Mutating a nanobody against a bacterial DUF433 protein

A tyrosine at the end of a helix, followed by a second tyrosine in the adjoining loop, marks the site considered here. The target is a bacterial DUF433 domain-containing protein, and the binder is a nanobody. All structures and binding outcomes below are computed, and none is measured.

Target sequence: MAANRISRNPAILGGKPCITGTRIPVTTILEMLEDGLFFDDIVRDYYPQLSAADIKACLEYAKTVADDV

Starting nanobody: QVQLVESGGGLVQAGGSLRLSCAASGSIDNIDMYGWYRQAPGKQRELVAAIFDDGGIEYGDFVKGRFTISRGNAKNTVYLQMNSLSVEDTAVYYCAAIEPRPGSATLAYWGQGTQVTVSS

Co-folded model of the target and the binder:
């Protein structure tokens, strides 16, 4: 579980899951991955404040949601 | 297309202040985030401040209340007020913008950078 890297805050985007310490939603990262961007592309060209571990945490979050149903 | 042009960099003594400006031009209606980033020689680029279309603001940990990001009345200018500068703030400062596009890949734009040098 990547709980330390993904969090919800009601004051941030109505409580959408975001990378901890940012206003970057998990869904934004998932959409970039769907568009064919690699982890390095996202960090280098879009969000240098993120790490590969943050992007992996978005995937782990999505996996957890998929498994819970 | 979006072009970003930074200005306001320069040489300043430690403890001093600078105000950076970023002028955005082109098709800016769909920009959802403007950011200031910095890169010192031999270091990775790091977030200084970001301002989102919803009004949200984020700062890098090292800012510690010293810097303030803001937008001009027309949504085409972003400012970074930098107070209490120290030698560790010496870097090239970049303006960046993120443009989501419905049905297309998201675009990121970067300015050319403006040098900030803090002398002791």
């Amino acid at each position: 579980m990547a709980a330390n890297r993904i969090s919800r805050n009601p004051a941030i985007l109505g409580g959408k899951p975001c990378i901890t310490g940012t206003r970057i939603p998990v869904t934004t990262i998932l959409e970039m991955l769907e568009d064919g961007l690699f982890f390095d592309d996202i960090v280098r060209d879009y969000y240098p404040q993120l790490s590969a571990a943050d992007i992996k945490a978005c995937l782990e979050y999505a996996k957890t949601v998929a498994d819970d149903v | 297309q979006v072009q970003l042009v930074e200005s306001g960099g320069g040489l300043v003594q430690a403890g001093g202040s600078l105000r950076l400006s970023c002028a955005a031009s082109g098709s800016i209606d769909n920009i959802d985030m403007y950011g200031w980033y910095r890169q010192a020689p031999g270091k990775q680029r790091e977030l200084v401040a970001a301002i989102f279309d919803d009004g949200g603001i984020e700062y890098g940990d090292f800012v510690k209340g010293r810097f303030t990001i803001s937008r001009g009345n027309a949504k085409n200018t972003v400012y970074l007020q930098m107070n209490s500068l120290s030698v560790e703030d010496t870097a090239v400062y970049y303006c960046a913008a993120i443009e989501p596009r419905p049905g297309s890949a998201t675009l990121a734009y970067w300015g050319q950078g403006t040098q900030v040098t803090v002398s002791s």

Positions run sequentially along each chain, with no antibody numbering scheme. Each design is made from, and compared with, the best one so far, called the template.

The starting nanobody has no reliably modelled pose, so its contacts are unknown. What happens to binding if we go with E to N at position 58, in CDR2, and I to L at position 98, in CDR3? Predicted binding gets weaker, and the template stays. This design also lacks a reliable pose, so no contacts explain the result.

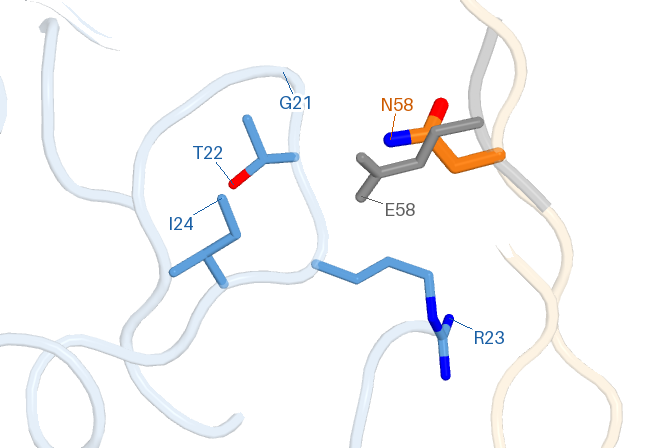
E to N at binder position 58, with the old side chain gray, the new one orange, and target G21, T22, R23 and I24 blue. Only one of the repeated predictions is pictured each time, with dashes for its possible hydrogen bonds; the text follows the consensus of the predictions, so the two can differ.

Would D to V at position 54, which removes a negative charge from CDR2, make a stronger or a weaker candidate? Weaker, the prediction suggests, and the mutation is dropped. Neither version has a dependable placement, so the cause stays open.

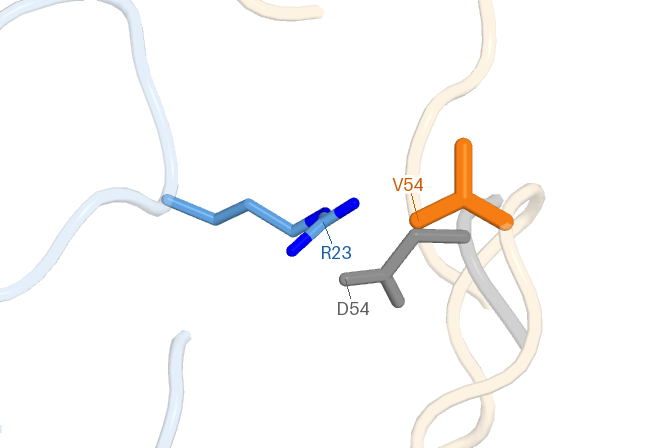
D to V at position 54 near target R23, with the old binder laid onto the new pose.

Next come N to G at position 30, in CDR1, and A to R at position 105, in CDR3, again with no known contacts beforehand. Do they leave binding intact? Yes, they are predicted to improve it, and this design becomes the template. A credible pose emerges, with binder R105 against target L37 and binder G30 making no lasting contact. The longer side chain may add packing, or glycine may relax CDR1, but their effects cannot be separated.

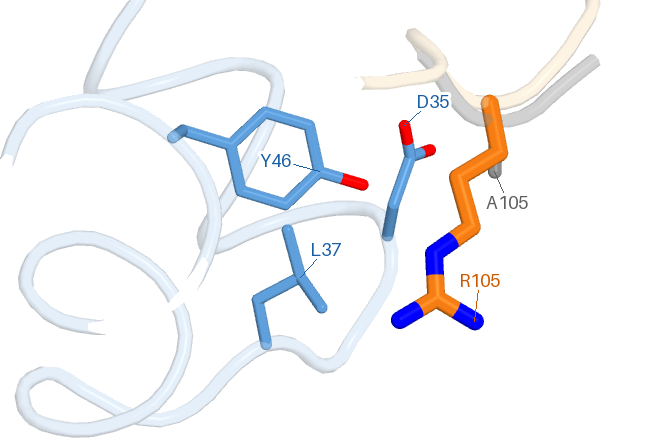
A to R at position 105, with target D35, L37 and Y46.

In CDR3, binder T106 rests against target M32 and Y46, and its backbone hydrogen-bonds to that tyrosine. Is T to L at position 106 worth synthesizing for tighter binding? No, on this template it is predicted to bind far worse. The pose becomes uncertain, perhaps because the loop as it stands cannot accommodate a larger side chain.

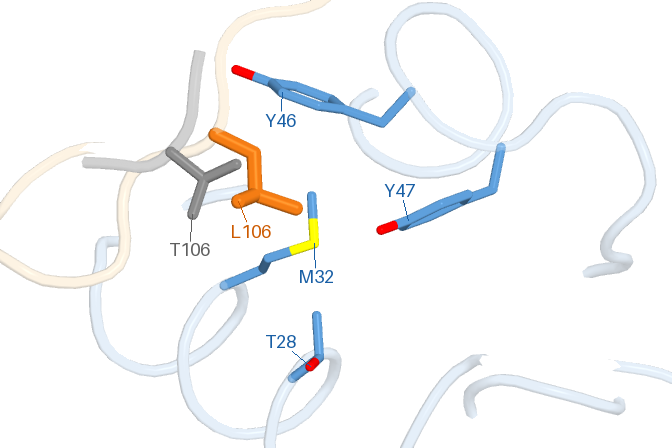
T to L at position 106, with target T28, M32, Y46 and Y47.

Also in CDR3, P100 has no stable contact, while A108 leans on target Y46. What happens with P to R at position 100 and A to P at position 108? Modelled binding improves, and both are carried forward. Binder R100 lies against target T28 and forms a salt bridge with E31, while binder P108 meets target D45 and Y46. Elsewhere, binder R105 gains contact with target D35, and framework R45 loses contact with target P48. Charge pairing and a loop stiffened at a different point could both contribute.

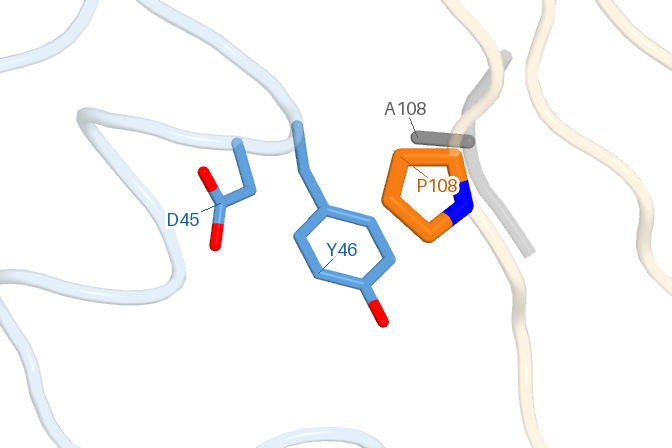
A to P at position 108, with target D45 and Y46.

In CDR2, F52 sits against target R23, while binder E58 touches target T22 and hydrogen-bonds to the R23 backbone. Would F to W at position 52 with E to W at position 58 be a stronger or a weaker candidate? Far weaker, by prediction, so the template stands. No clear pose remains. Two bulky rings may crowd this target loop, and tryptophan cannot accept a hydrogen bond as glutamate does.

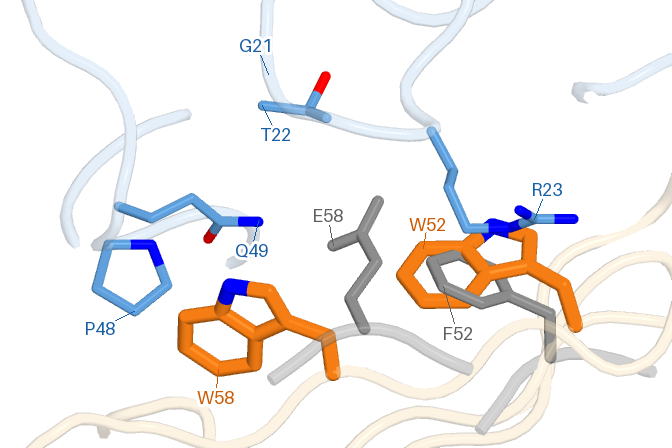
F to W at position 52 and E to W at position 58, with target T22, R23, P48 and Q49.

Binder R100 contacts target T28 and pairs with E31, and binder T106 contacts target M32 and Y46. Does binding survive R to N at position 100 plus T to S at position 106? No, it is expected to suffer badly, and neither is kept. The placement is no longer reliable. Asparagine cannot form the salt bridge and serine offers less packing surface, so either loss could matter.

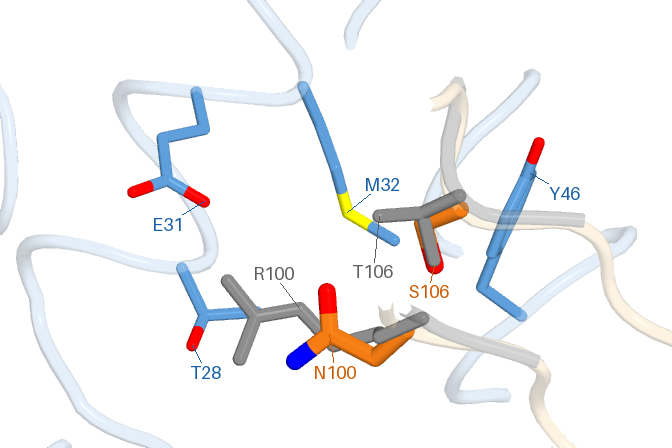
R to N at position 100 and T to S at position 106, laid onto the earlier pose, with target T28, E31, M32 and Y46.

In CDR2, G56 just grazes target R23, while binder T106 still lies against target M32 and Y46. Is a design with G to E at position 56 and T to L at position 106 worth making? No, its computed binding is far worse, and it is set aside. There is no trustworthy pose to inspect. Glycine allows turns that other residues strain to make, but this pair alone cannot show which mutation is responsible.

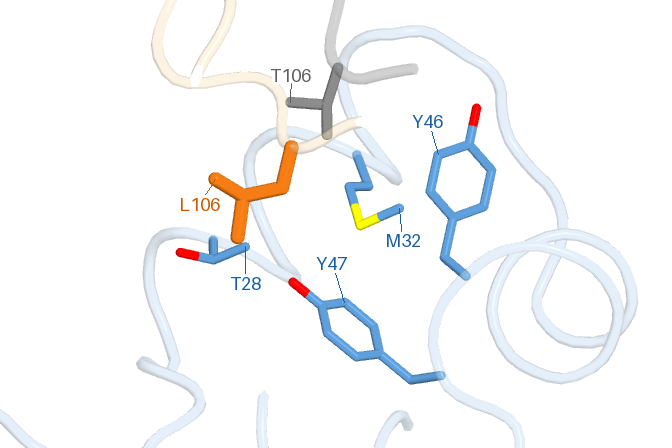
T to L at position 106, beside target T28, M32, Y46 and Y47.

In CDR1, M33 brushes target Y47, and binder P108 rests on target D45 and Y46. What happens if we choose M to F at position 33 and P to V at position 108? Predicted binding gets much weaker, and the template is unchanged. The design has no settled placement. A rigid ring may fit poorly beside the tyrosine, or CDR3 may miss the restraint of proline.

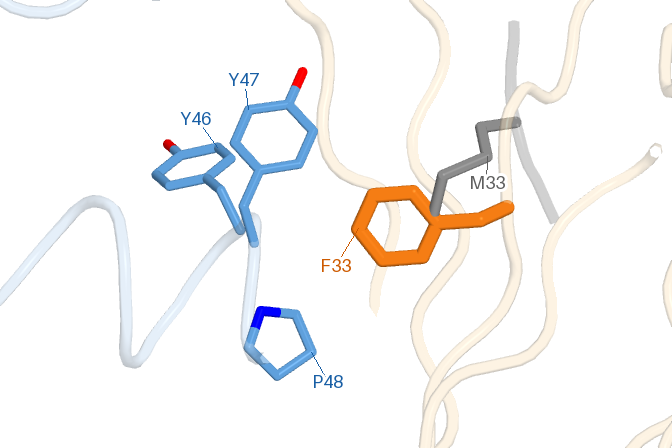
M to F at position 33, with target Y46, Y47 and P48.

Binder T106 contacts target M32 and Y46 in a template that now carries R100 and P108. Would T to L at position 106, alone, give a stronger or a weaker candidate? Stronger, according to the prediction, and it joins the template. L106 keeps the same partners and the backbone hydrogen bond to target Y46, and may fill this hydrophobic spot more fully.

The same mutation does badly before positions 100 and 108 change, which suggests that its value depends on the surrounding loop. The design that pairs it with E56 differs from this one only at position 56, so that loss traces to replacing the glycine.

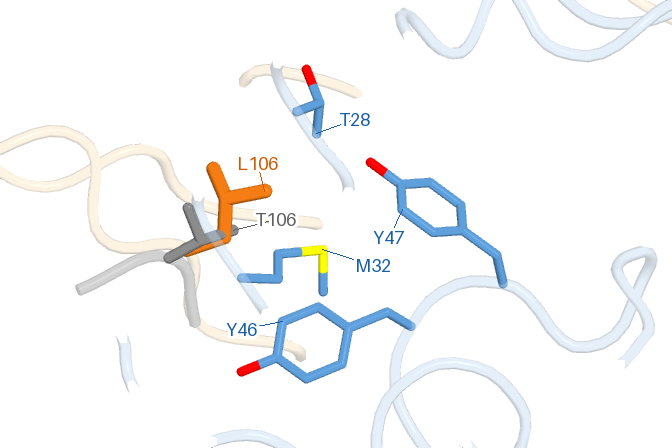
T to L at position 106, among target T28, M32, Y46 and Y47.

In CDR3, I98 nestles against both target tyrosines, Y46 and Y47. Does I to W at position 98 leave binding intact? No, it severely impairs modelled binding, so isoleucine stays. No convincing pose is found, probably because tryptophan is too large for the space beside the two rings.

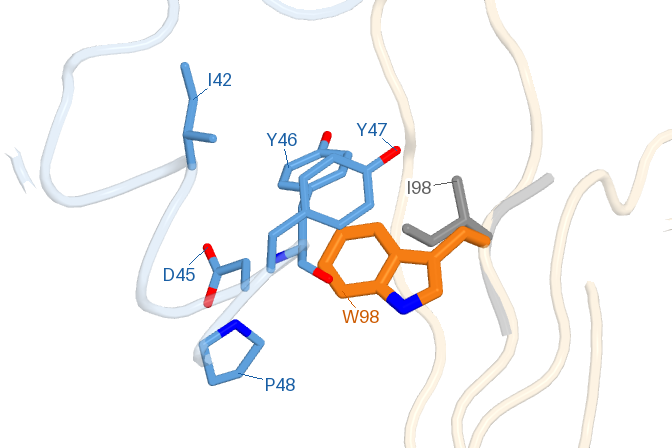
I to W at position 98, laid onto the earlier pose, with target I42, D45, Y46, Y47 and P48.

In CDR2, I57 makes glancing contact with target R23, and binder E58 now touches only target T22. Is I to Q at position 57 with E to V at position 58 worth synthesizing? No, it is expected to bind far worse, and both are discarded. The pose is uncertain. Valine offers no polar group to the target loop, and glutamine might unsettle CDR2, but neither is tested alone.

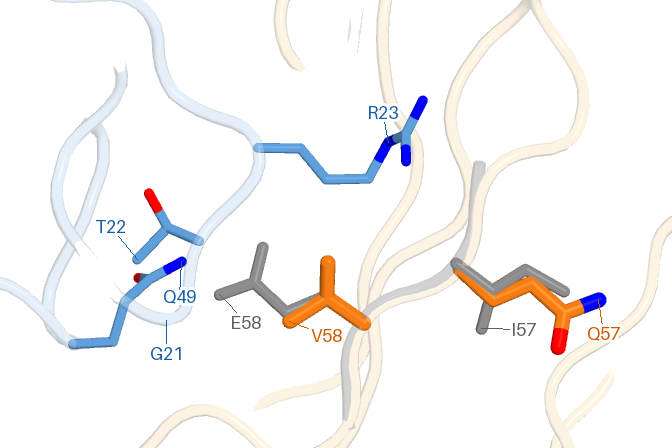
I to Q at position 57 and E to V at position 58, laid onto the earlier pose, with target G21, T22, R23 and Q49.

Binder I57 skims target R23, and binder P108 sits against target D45 and Y46. What happens with I to Q at position 57 and P to M at position 108? Computed binding falls sharply, and the template holds. The design cannot be placed reliably. Both replacements of P108 so far accompany large losses, as do both appearances of Q57, so either could be at fault.

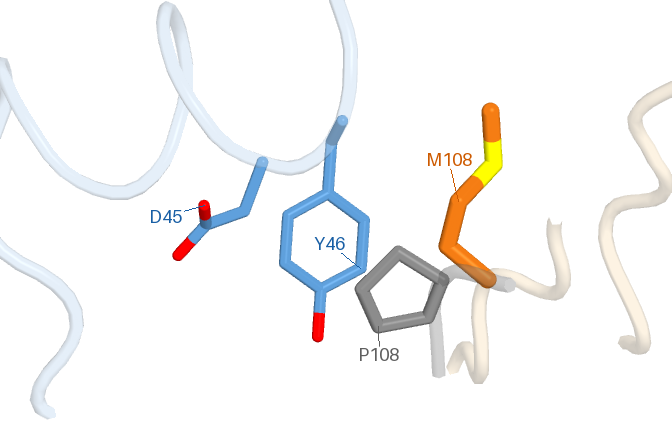
P to M at position 108, with target D45 and Y46.

Binder E58 lies against target T22. Would E to D at position 58 make a stronger or a weaker candidate? Stronger, the prediction indicates, and this is the new template. D58 touches both target T22 and R23 and regains the hydrogen bond to the R23 backbone. The charge is unchanged, so the gain probably comes from a shorter side chain that fits the loop better.

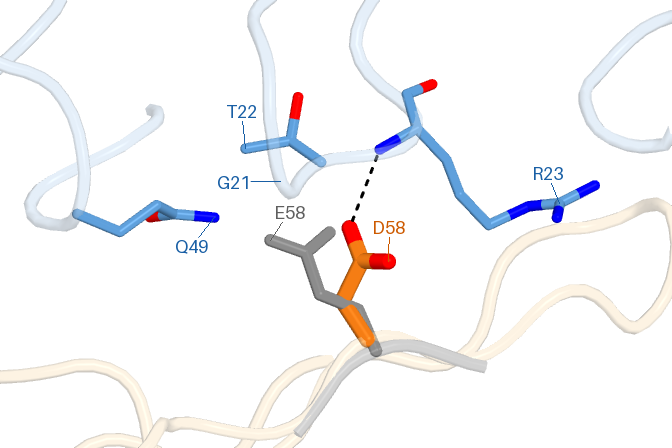
E to D at position 58, with target G21, T22, R23 and Q49.

Binder M33 now rests against target Y47. Does M to E at position 33 leave binding intact? Yes, predicted binding improves, and the mutation is kept. E33 stays against the tyrosine and adds a hydrogen bond to it, a plausible source of the gain, since a carboxylate pairs well with a tyrosine hydroxyl. Binder S104 also picks up contact with target E31, while binder L106 loses its packing against target Y46.

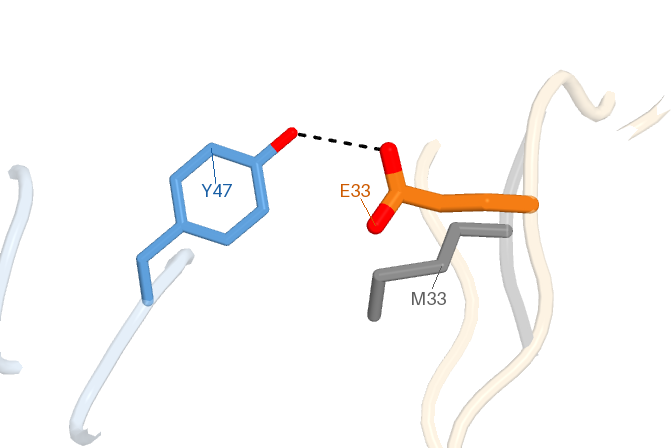
M to E at position 33, with target Y47.

Binder E33 hydrogen-bonds to target Y47, and binder P108 contacts target D45 and Y46. Is E to R at position 33 with P to V at position 108 worth making for tighter binding? No, it is predicted to bind far worse, and the template stays. No dependable pose remains. Arginine reverses the charge and cannot accept that hydrogen bond, though losing proline may matter as much.

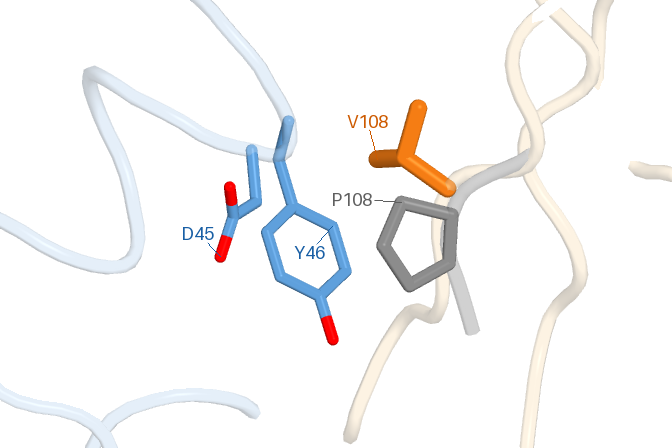
P to V at position 108, laid onto the earlier pose, with target D45 and Y46.

The best design overall carries G30, E33, D58, R100, R105, L106 and P108. It is predicted to bind far better than the starting nanobody, and its interface is modelled with confidence.

Final sequence: QVQLVESGGGLVQAGGSLRLSCAASGSIDGIDEYGWYRQAPGKQRELVAAIFDDGGIDYGDFVKGRFTISRGNAKNTVYLQMNSLSVEDTAVYYCAAIERRPGSRLLPYWGQGTQVTVSS

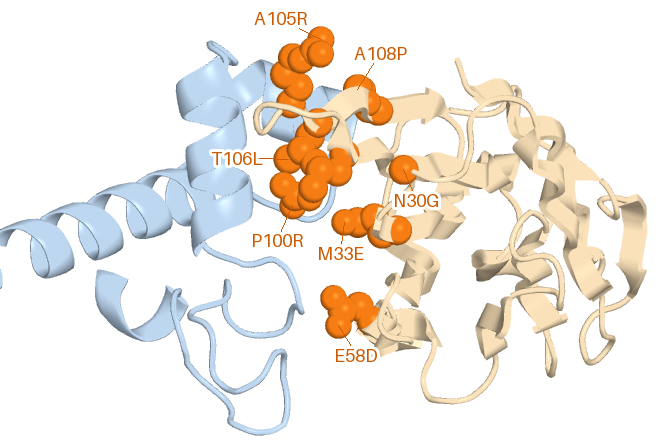
The whole final complex, with the target pale blue, the binder pale orange, and side chains that differ from the start as orange spheres.

The predictions favor a binder that surrounds target Y46 and Y47 with moderately sized side chains. Binder I98 touches both, E33 hydrogen-bonds to target Y47, and binder P108 covers target D45 and Y46. Binder L106 meets target M32 and bonds through its backbone to Y46, but leucine is favored only once binder R100 and P108 are present. Framework Y37, R45, L47 and W110, none of them varied, extend the interface over target D45, P48 and Q49.

On either side, the modelled interface matches charges. Binder R100 pairs with target E31, and binder D54 pairs with target R23, which also lies against binder F52. A short acidic side chain at position 58 suits the R23 backbone.

The predictions argue against tryptophan at 98, glutamate at 56 and, on the starting sequence, valine at 54. They also disfavor tryptophans at 52 and 58, glutamine at 57, phenylalanine or arginine at 33, and replacing R100 or P108, although that evidence comes only from paired mutations.